# Minibinder edits against a WD40 repeat protein

The target is a WD40 repeat domain-containing protein from a Ktedonobacteraceae bacterium.

Target sequence: MFITKQQVRHVLPVVPNPCAPHVGAQGLDSSVLVWHHQQPQPVCRFRNGFQTPISVVDWSYDGTVIVAGSMTGEVLAWRFATREPLLANRYAHSYAPICGLSWSPGGYYLVAITMACTIQIWQVATRECLLVLPCRGCTTTITWELDGSEFITDDGVVWNEPEQKGARSCY

Starting binder: SKERQQQTWKNMVKIYKELSKASLEEAGGDKKKAEKLMRKVPDVFDDMKELAEEGVEPKEAAKILLELIKQ

This is the structural model for those sequences.
């Protein structure tokens, strides 16, 4: 018995690398493929270990990190050159699709925008979600200070990096 | 276009919000049951995008999507 073709393809637009525009990243189902514009085959593939469909892909500003979000709220990041996973997590209280991502300058934070109008701030070194903020309207863009210490959104949310005092391991 | 994609995204957020409300009502106020329904959003994501692109009123779109995820 032949099962009719029901496999849904979740094909996202190719996102060019900001530092190597002939290289692009593309979400396809539960994977991120990397293409060179003159090659017929992807140059590499990053798998979402949660096996949930990818909803958004982007690059870090320096082109060294690929970030992805899933339709069930997972946030993912990989170092492109080594394929090292940097983040593979989900905020425990939300399954809303990830629809926007921003890797901070300097690489200390990943910010995720969800379809439930929340903004998640992930600390890369600890792999923890530090804070969840509500959107003020319908957040679509994030603009960082050059040093990654602050961002502002197009709908007016402002975040400042917490001040570190005393020993970092005191708690 | 980029502007058109952003508008579709904004419409999808409105639909998602109404779907969350409709799912909670369907669950009789039971948050765990409502969350279970909302975990099926990936199964109807393409339908949600299509409804948003067509400009369907968010409450109407949410009713359609809820019936799909209940199946």
């Amino acid at each position: 018995m032949f099962i009719t073709k029901q496999q849904v393809r979740h094909v996202l637009p190719v996102v060019p690398n900001p530092c190597a525009p002939h290289v692009g990243a593309q979400g396809l189902d539960s994977s991120v493929l990397v293409w060179h514009h003159q090659q017929p085959q992807p140059v590499c593939r990053f798998r979402n270990g949660f096996q949930t469909p990818i909803s958004v892909v982007d690059w870090s500003y320096d082109g060294t990190v690929i970030v992805a979000g899933s339709m069930t709220g997972e946030v993912l990041a990989w170092r492109f050159a080594t394929r090292e996973p940097l983040l593979a997590n989900r905020y425990a209280h939300s399954y809303a699709p990830i629809c926007g991502l921003s890797w901070s300058p300097g690489g200390y934070y990943l910010v995720a925008i969800t379809m439930a109008c929340t903004i998640q701030i992930w600390q890369v070194a600890t792999r923890e979600c530090l804070l969840v903020l509500p959107c003020r309207g319908c957040t679509t863009t994030i603009t960082w200070e050059l040093d990654g210490s602050e961002f502002i959104t197009d709908d007016g949310v402002v975040w400042n990096e917490p001040e570190q005092k005393g020993a970092r391991s005191c708690y | 276009s980029k502007e058109r994609q952003q508008q579709t995204w904004k419409n999808m957020v409105k639909i998602y919000k109404e779907l969350s409300k409709a799912s909670l009502e369907e669950a009789g106020g039971d948050k765990k049951k409502a969350e279970k329904l909302m975990r099926k959003v990936p199964d109807v994501f393409d339908d949600m995008k299509e409804l948003a692109e067509e400009g369907v009123e968010p409450k109407e779109a949410a009713k359609i999507l809820l019936e799909l995820i209940k199946q």

All structures and binding effects here are model predictions, and experiments might show something different.

## Helix 1 and its surroundings

How does the binder mutant M12G/Y16W compare with the starting design, our first incumbent?

Result: It is strongly disfavored by the calculation. In the incumbent's first helix, Met12 rests against the target's Met115, and Tyr16 against its Ala96, Pro97, Met115 and Ala116. The mutant cannot be placed reliably. Glycine removes a side chain and tends to loosen helices, while tryptophan needs more room, so either could be responsible.

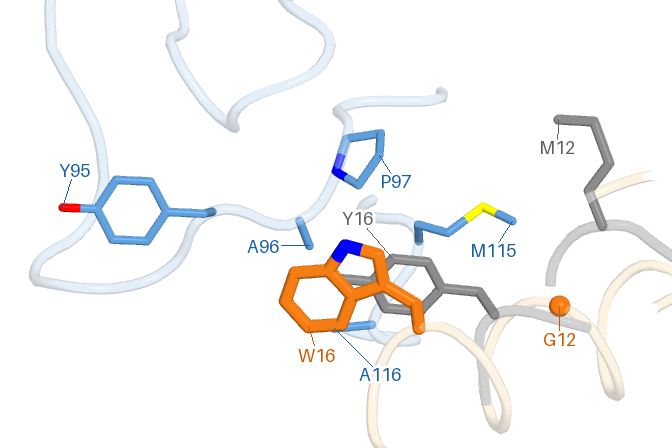
Y16W and M12G near the target's Tyr95, Ala96, Pro97, Met115 and Ala116, with old side chains gray, new ones orange and target residues blue. These views use one predicted model apiece and draw its polar contacts as dashes; some don't hold up in repeat predictions, and the text doesn't count them.

What happens with two tyrosines, W9Y/M12Y?

Result: Predicted affinity decreases sharply, and the binding position becomes uncertain. The incumbent's Trp9 contacts the target's Cys99, Met115 and Thr140 and hydrogen-bonds to its Thr139 backbone. Tyrosine may fit that site poorly, or its rigid ring may be a poor substitute for the binder's flexible Met12.

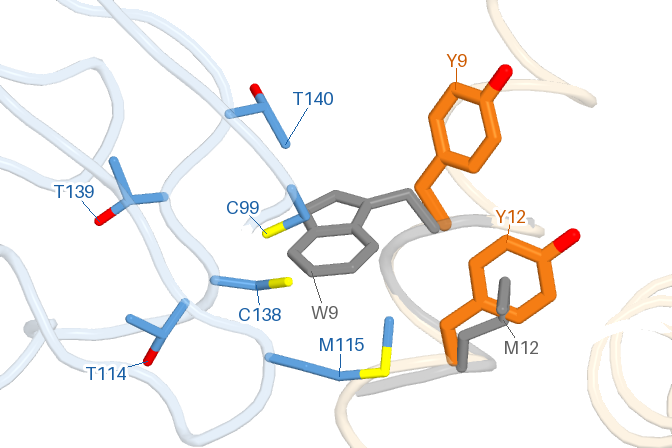
W9Y and M12Y, overlaid on the earlier pose, near the target's Cys99, Met115, Thr139 and Thr140.

What does Q6E/D46E do at the edges of the interface?

Result: The mutant is inferior by the score. The binder's Gln6 grazes the target's Thr140 and Thr141, whereas Glu6 brushes only Thr140. In helix 2, both Asp46 and Glu46 lightly touch the target's His10. The added negative charge may be unwelcome, but such small contact changes explain little.

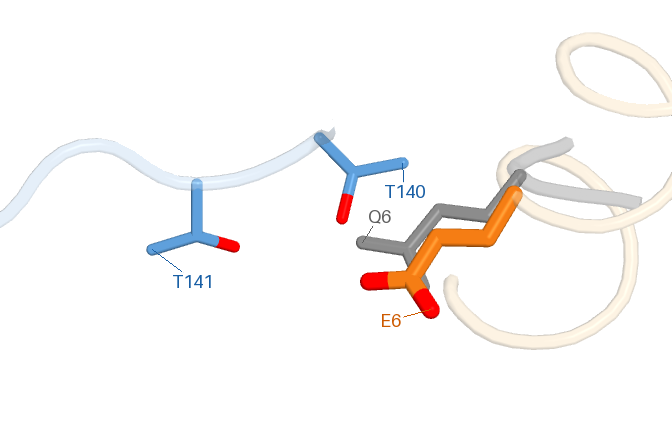
Q6E beside the target's Thr140 and Thr141.

## The helices around the target's Met115

How does M12F/F45A, which adds one ring and removes another, fare?

Result: It is far less likely to bind, by the model, which finds no dependable arrangement. Phe45 in the incumbent's second helix lies against the target's Met71, Pro97 and Met115. Alanine probably leaves this hydrophobic patch uncovered, although the loss of the binder's Met12 could also account for the drop.

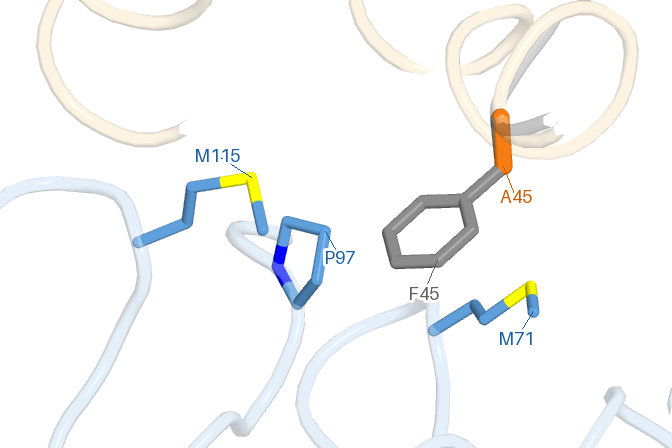
F45A, overlaid on the earlier pose, near the target's Met71, Pro97 and Met115.

What is the effect of K10N/F45L?

Result: The pair is predicted to diminish binding greatly, leaving the complex poorly defined. Leucine is hydrophobic but lacks the broad, flat face of the binder's Phe45. Asparagine is shorter than the binder's Lys10, which lies against the target's Cys138, and is uncharged. Either edit might give up useful contact.

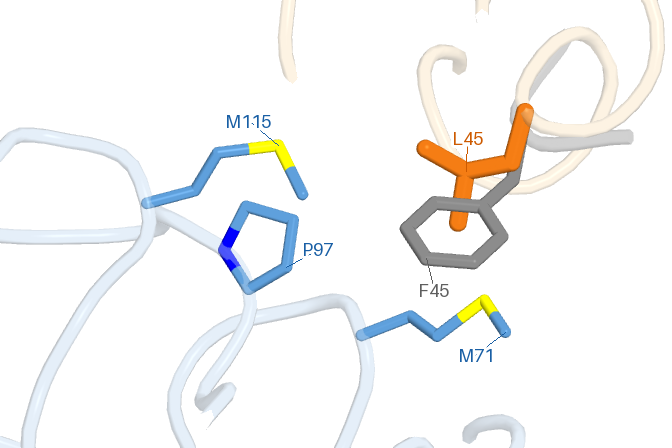
F45L beside the target's Met71, Pro97 and Met115.

How does helix 1 respond to Q6P/M12Q?

Result: The calculation heavily disfavors this mutant and yields no trustworthy placement. The binder's Gln6 has only marginal contacts, but proline lacks a backbone NH and can disrupt a helix. Glutamine at position 12 roughly keeps methionine's length while offering a polar amide to the target's nonpolar Met115. Both are plausible costs.

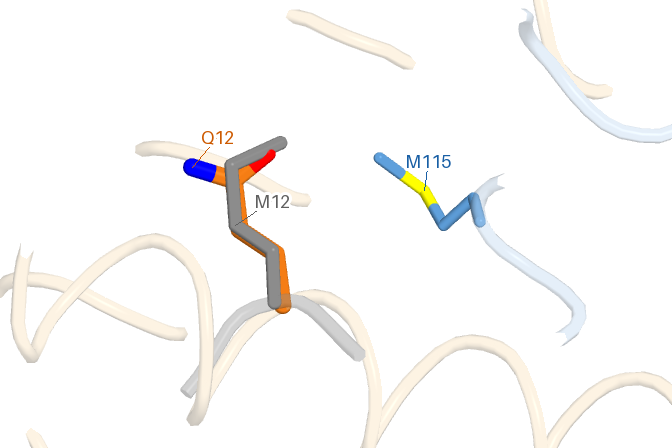
M12Q beside the target's Met115.

What follows from F45Y/E54K, both in helix 2?

Result: Predicted affinity increases, and this mutant becomes the incumbent. The binder's Tyr45 keeps phenylalanine's contacts with the target's Met71, Pro97 and Met115, retaining the ring while adding a hydroxyl. Neither Glu54 nor Lys54 touches the target consistently, though the charge reversal could act at a distance. The contacts do not reveal which edit helps.

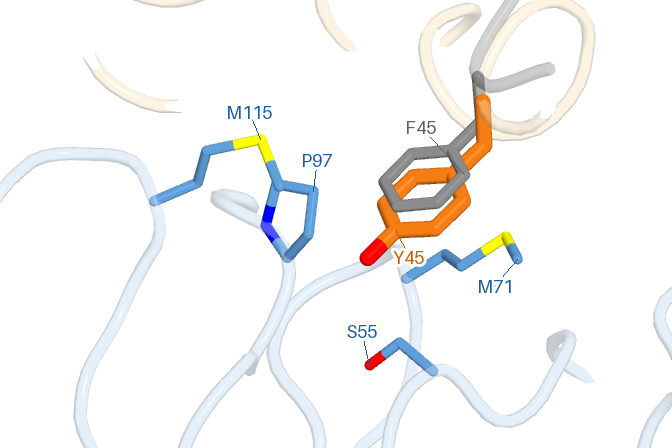
F45Y among the target's Ser55, Met71, Pro97 and Met115.

With those edits carried forward, what does V13I/V44L do?

Result: The mutant is far inferior by the score, with no reliable binding geometry. The incumbent's Val13 meets the target's Cys138, where isoleucine's extra carbon may not fit. The binder's Val44 makes no persistent target contact, so leucine there might instead disturb how the helices sit together.

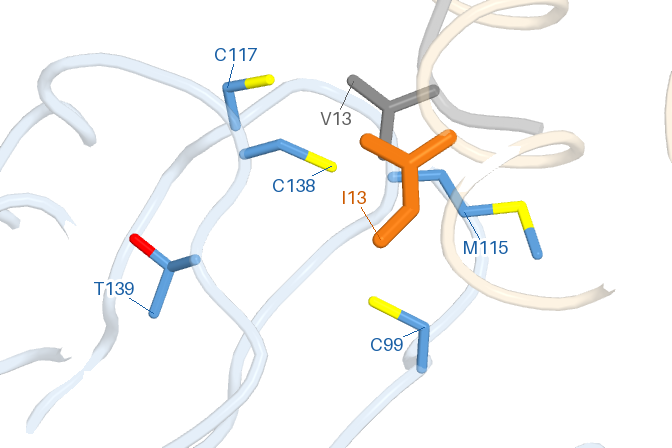
V13I near the target's Cys99, Met115, Cys117, Cys138 and Thr139.

## The target's loop at Tyr95 and Pro97

How does R39G/V41I compare with the incumbent?

Result: Binding is much less likely, by the model. The binder's Arg39 lies along the target's Tyr95, a contact that glycine loses. Ile41, like valine, only skims the target's Pro97, and elsewhere the binder's Lys10 parts from the target's Thr140. Losing arginine's long side chain is a reasonable suspect, but neither edit is tested alone.

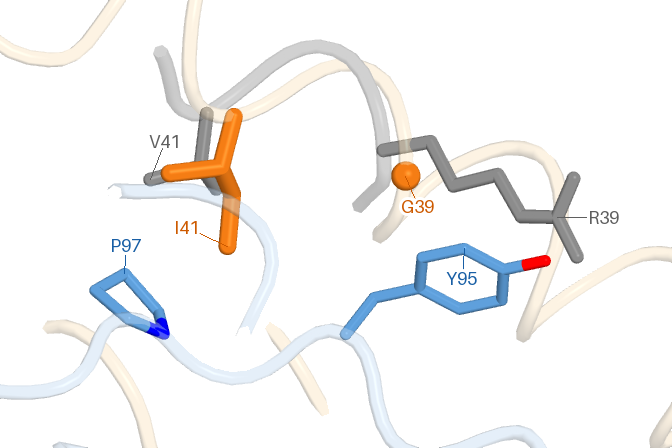
R39G and V41I near the target's Tyr95 and Pro97.

And what about two phenylalanines, Y16F/V41F?

Result: They are predicted to diminish binding substantially. The binder's Phe16 keeps tyrosine's contacts with the target's Ala96, Pro97, Met115 and Ala116, and Phe41 meets Pro97 more fully than valine does. However, the binder's Lys10 again leaves the target's Thr140. The missing hydroxyl or the added bulk may matter, but the contacts offer no clear explanation.

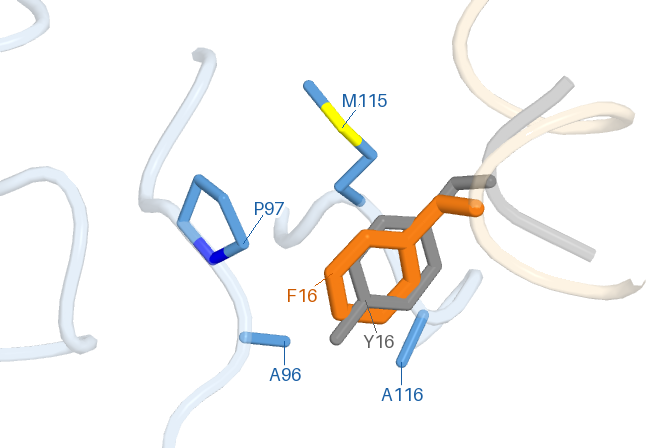
Y16F beside the target's Ala96, Pro97, Met115 and Ala116.

## The target's Cys99 and Cys138 region

What comes of W9M/E35K, one edit in each helix?

Result: The mutant is strongly favored by the calculation and takes over as the incumbent. The binder's Met9 still meets the target's Cys99 and Thr140, but gives up tryptophan's contacts with Thr114 and Met115 and its hydrogen bond to the Thr139 backbone. The binder's Lys35 drops the contact that Glu35 makes with the target's Tyr95.

Elsewhere, the binder's Lys10 trades the target's Cys138 and Thr140 for a salt bridge with its Asp154. Binder residues Val13 and Lys14 gain the target's Cys99 and Cys138, respectively, while Pro42 loses the target's Thr72. A slimmer, flexible methionine may let helix 1 settle more comfortably, although the charge reversal at position 35 could also contribute.

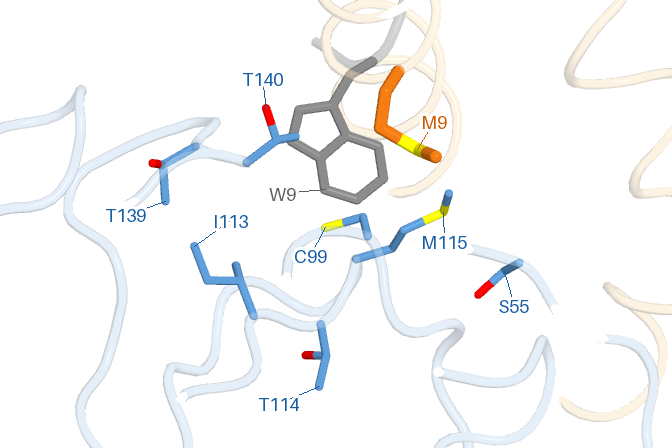
W9M near the target's Cys99, Thr114, Met115, Thr139 and Thr140.

Starting from this incumbent, how does M12I/P42N perform?

Result: Predicted affinity decreases steeply, and the model cannot position the binder with confidence. Isoleucine branches close to the backbone and may not reach the target's Met115 as the binder's Met12 does. Asparagine replaces the binder's Pro42, a rigid nonpolar ring against the target's Met71, with a polar group. Their effects cannot be separated.

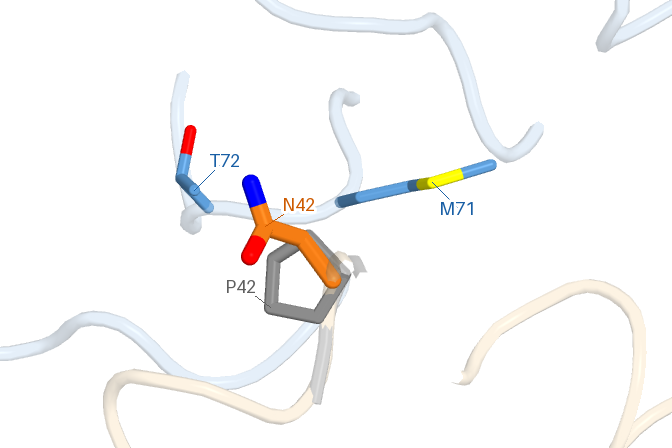
P42N, overlaid on the earlier pose, near the target's Met71 and Thr72.

What does the model make of neighboring rings, M9F/K10F?

Result: By the score, this mutant is greatly inferior. The binder changes position: Phe9 keeps the target's Cys99 but exchanges Thr140 for Cys138, and Phe10 also meets Cys138, with the Asp154 salt bridge gone. Binder residues Gln5, Val13 and Lys14 lose the target's Pro13, Cys99 and Cys138, respectively, though the binder's Pro42 regains the target's Thr72. The two rings seem to unseat helix 1, through bulk, lost charge or both.

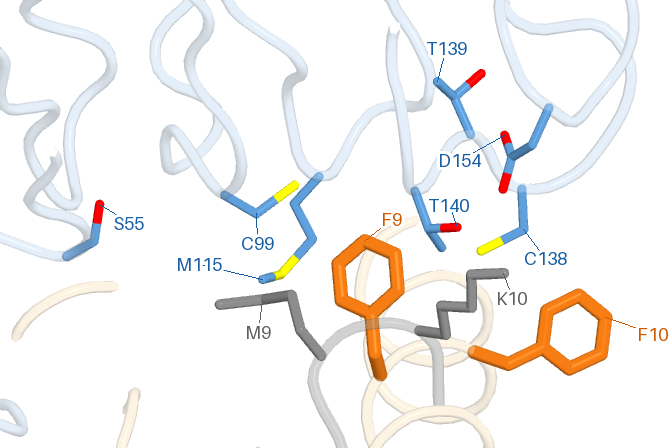
M9F and K10F near the target's Cys99, Cys138, Thr140 and Asp154.

## The target's N-terminal loop

How does Q5K/V41Y turn out?

Result: The calculation disfavors it by a wide margin and gives no credible placement. The incumbent's Gln5 rests against the target's Pro13, and lysine brings a charge to that uncharged contact. The binder's Val41 just grazes the target's Pro97. Every larger residue tried at position 41 belongs to a much lower-scoring mutant, which suggests limited room, though each comes with a second edit.

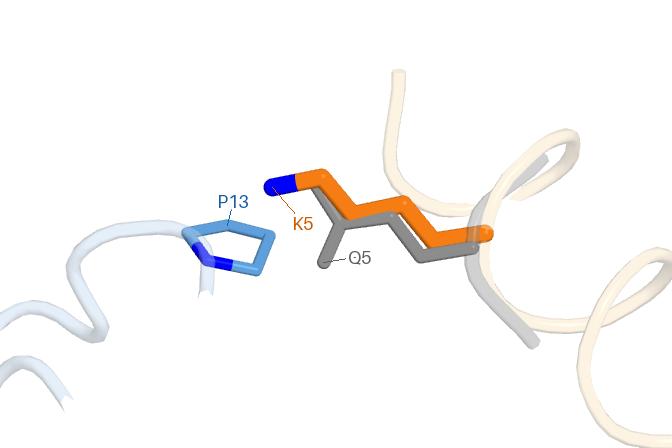
Q5K, overlaid on the earlier pose, beside the target's Pro13.

What is the outcome of Q5I/D46W?

Result: Predicted affinity is essentially unchanged, and the incumbent stays. The binder's Ile5 keeps the contact with the target's Pro13. Like the incumbent's Asp46, Trp46 hydrogen-bonds to the target's His10, and it also spreads over His10, Leu12 and Met71. This edge appears to accept larger nonpolar surfaces without rewarding them, unless the two edits offset each other.

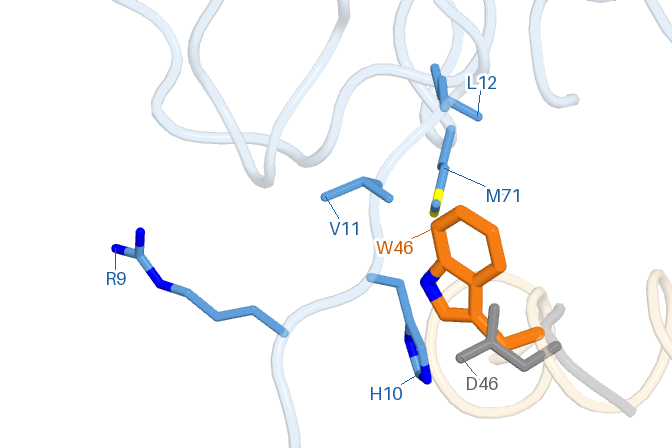
D46W near the target's His10, Leu12 and Met71.

## What the target wants from a binder

The best design carries W9M/E35K/F45Y/E54K. It is far superior to the start by the score, and its interface is predicted with confidence.

Final binder: SKERQQQTMKNMVKIYKELSKASLEEAGGDKKKAKKLMRKVPDVYDDMKELAEKGVEPKEAAKILLELIKQ

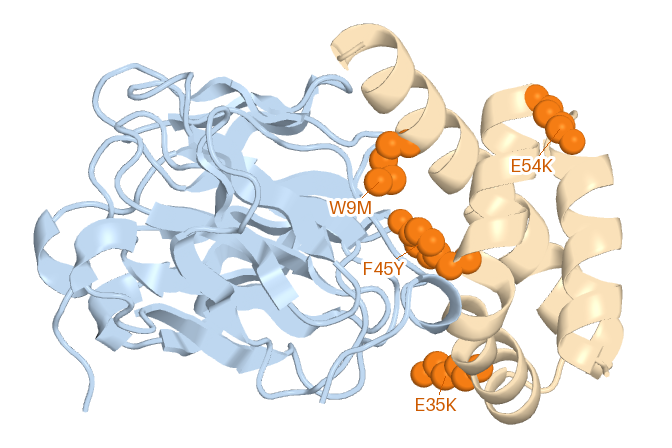
The whole final complex, with the target pale blue, the binder pale orange and side chains that differ from the start as orange spheres.

The predictions favor a largely hydrophobic center around the target's Met115, contacted by the binder's Met12, Val13, Tyr16, Tyr45 and Met48. They favor tyrosine rings at binder positions 16 and 45, both against the target's Pro97, with Tyr45 also reaching its Ser55 and Met71. Flexible methionines at positions 9 and 12 and a compact valine at 13 suit the modelled fit of helix 1.

Around this center, the favored design pairs Lys10 with the target's Asp154, Lys14 with its Cys138, Arg39 with its Tyr95 and Pro42 with its Met71. Binder positions 5 and 46, facing the target's Pro13 and His10, look more tolerant. Lysines at 35 and 54 accompany the predicted gains without a demonstrated role.

The calculations argue against replacing the binder's Met12, shrinking position 45, enlarging positions 13 or 41, putting rings at 9 and 10, or introducing glycine or proline into the contacting helices. Because every mutant carries two edits, these preferences are inferences from pairs.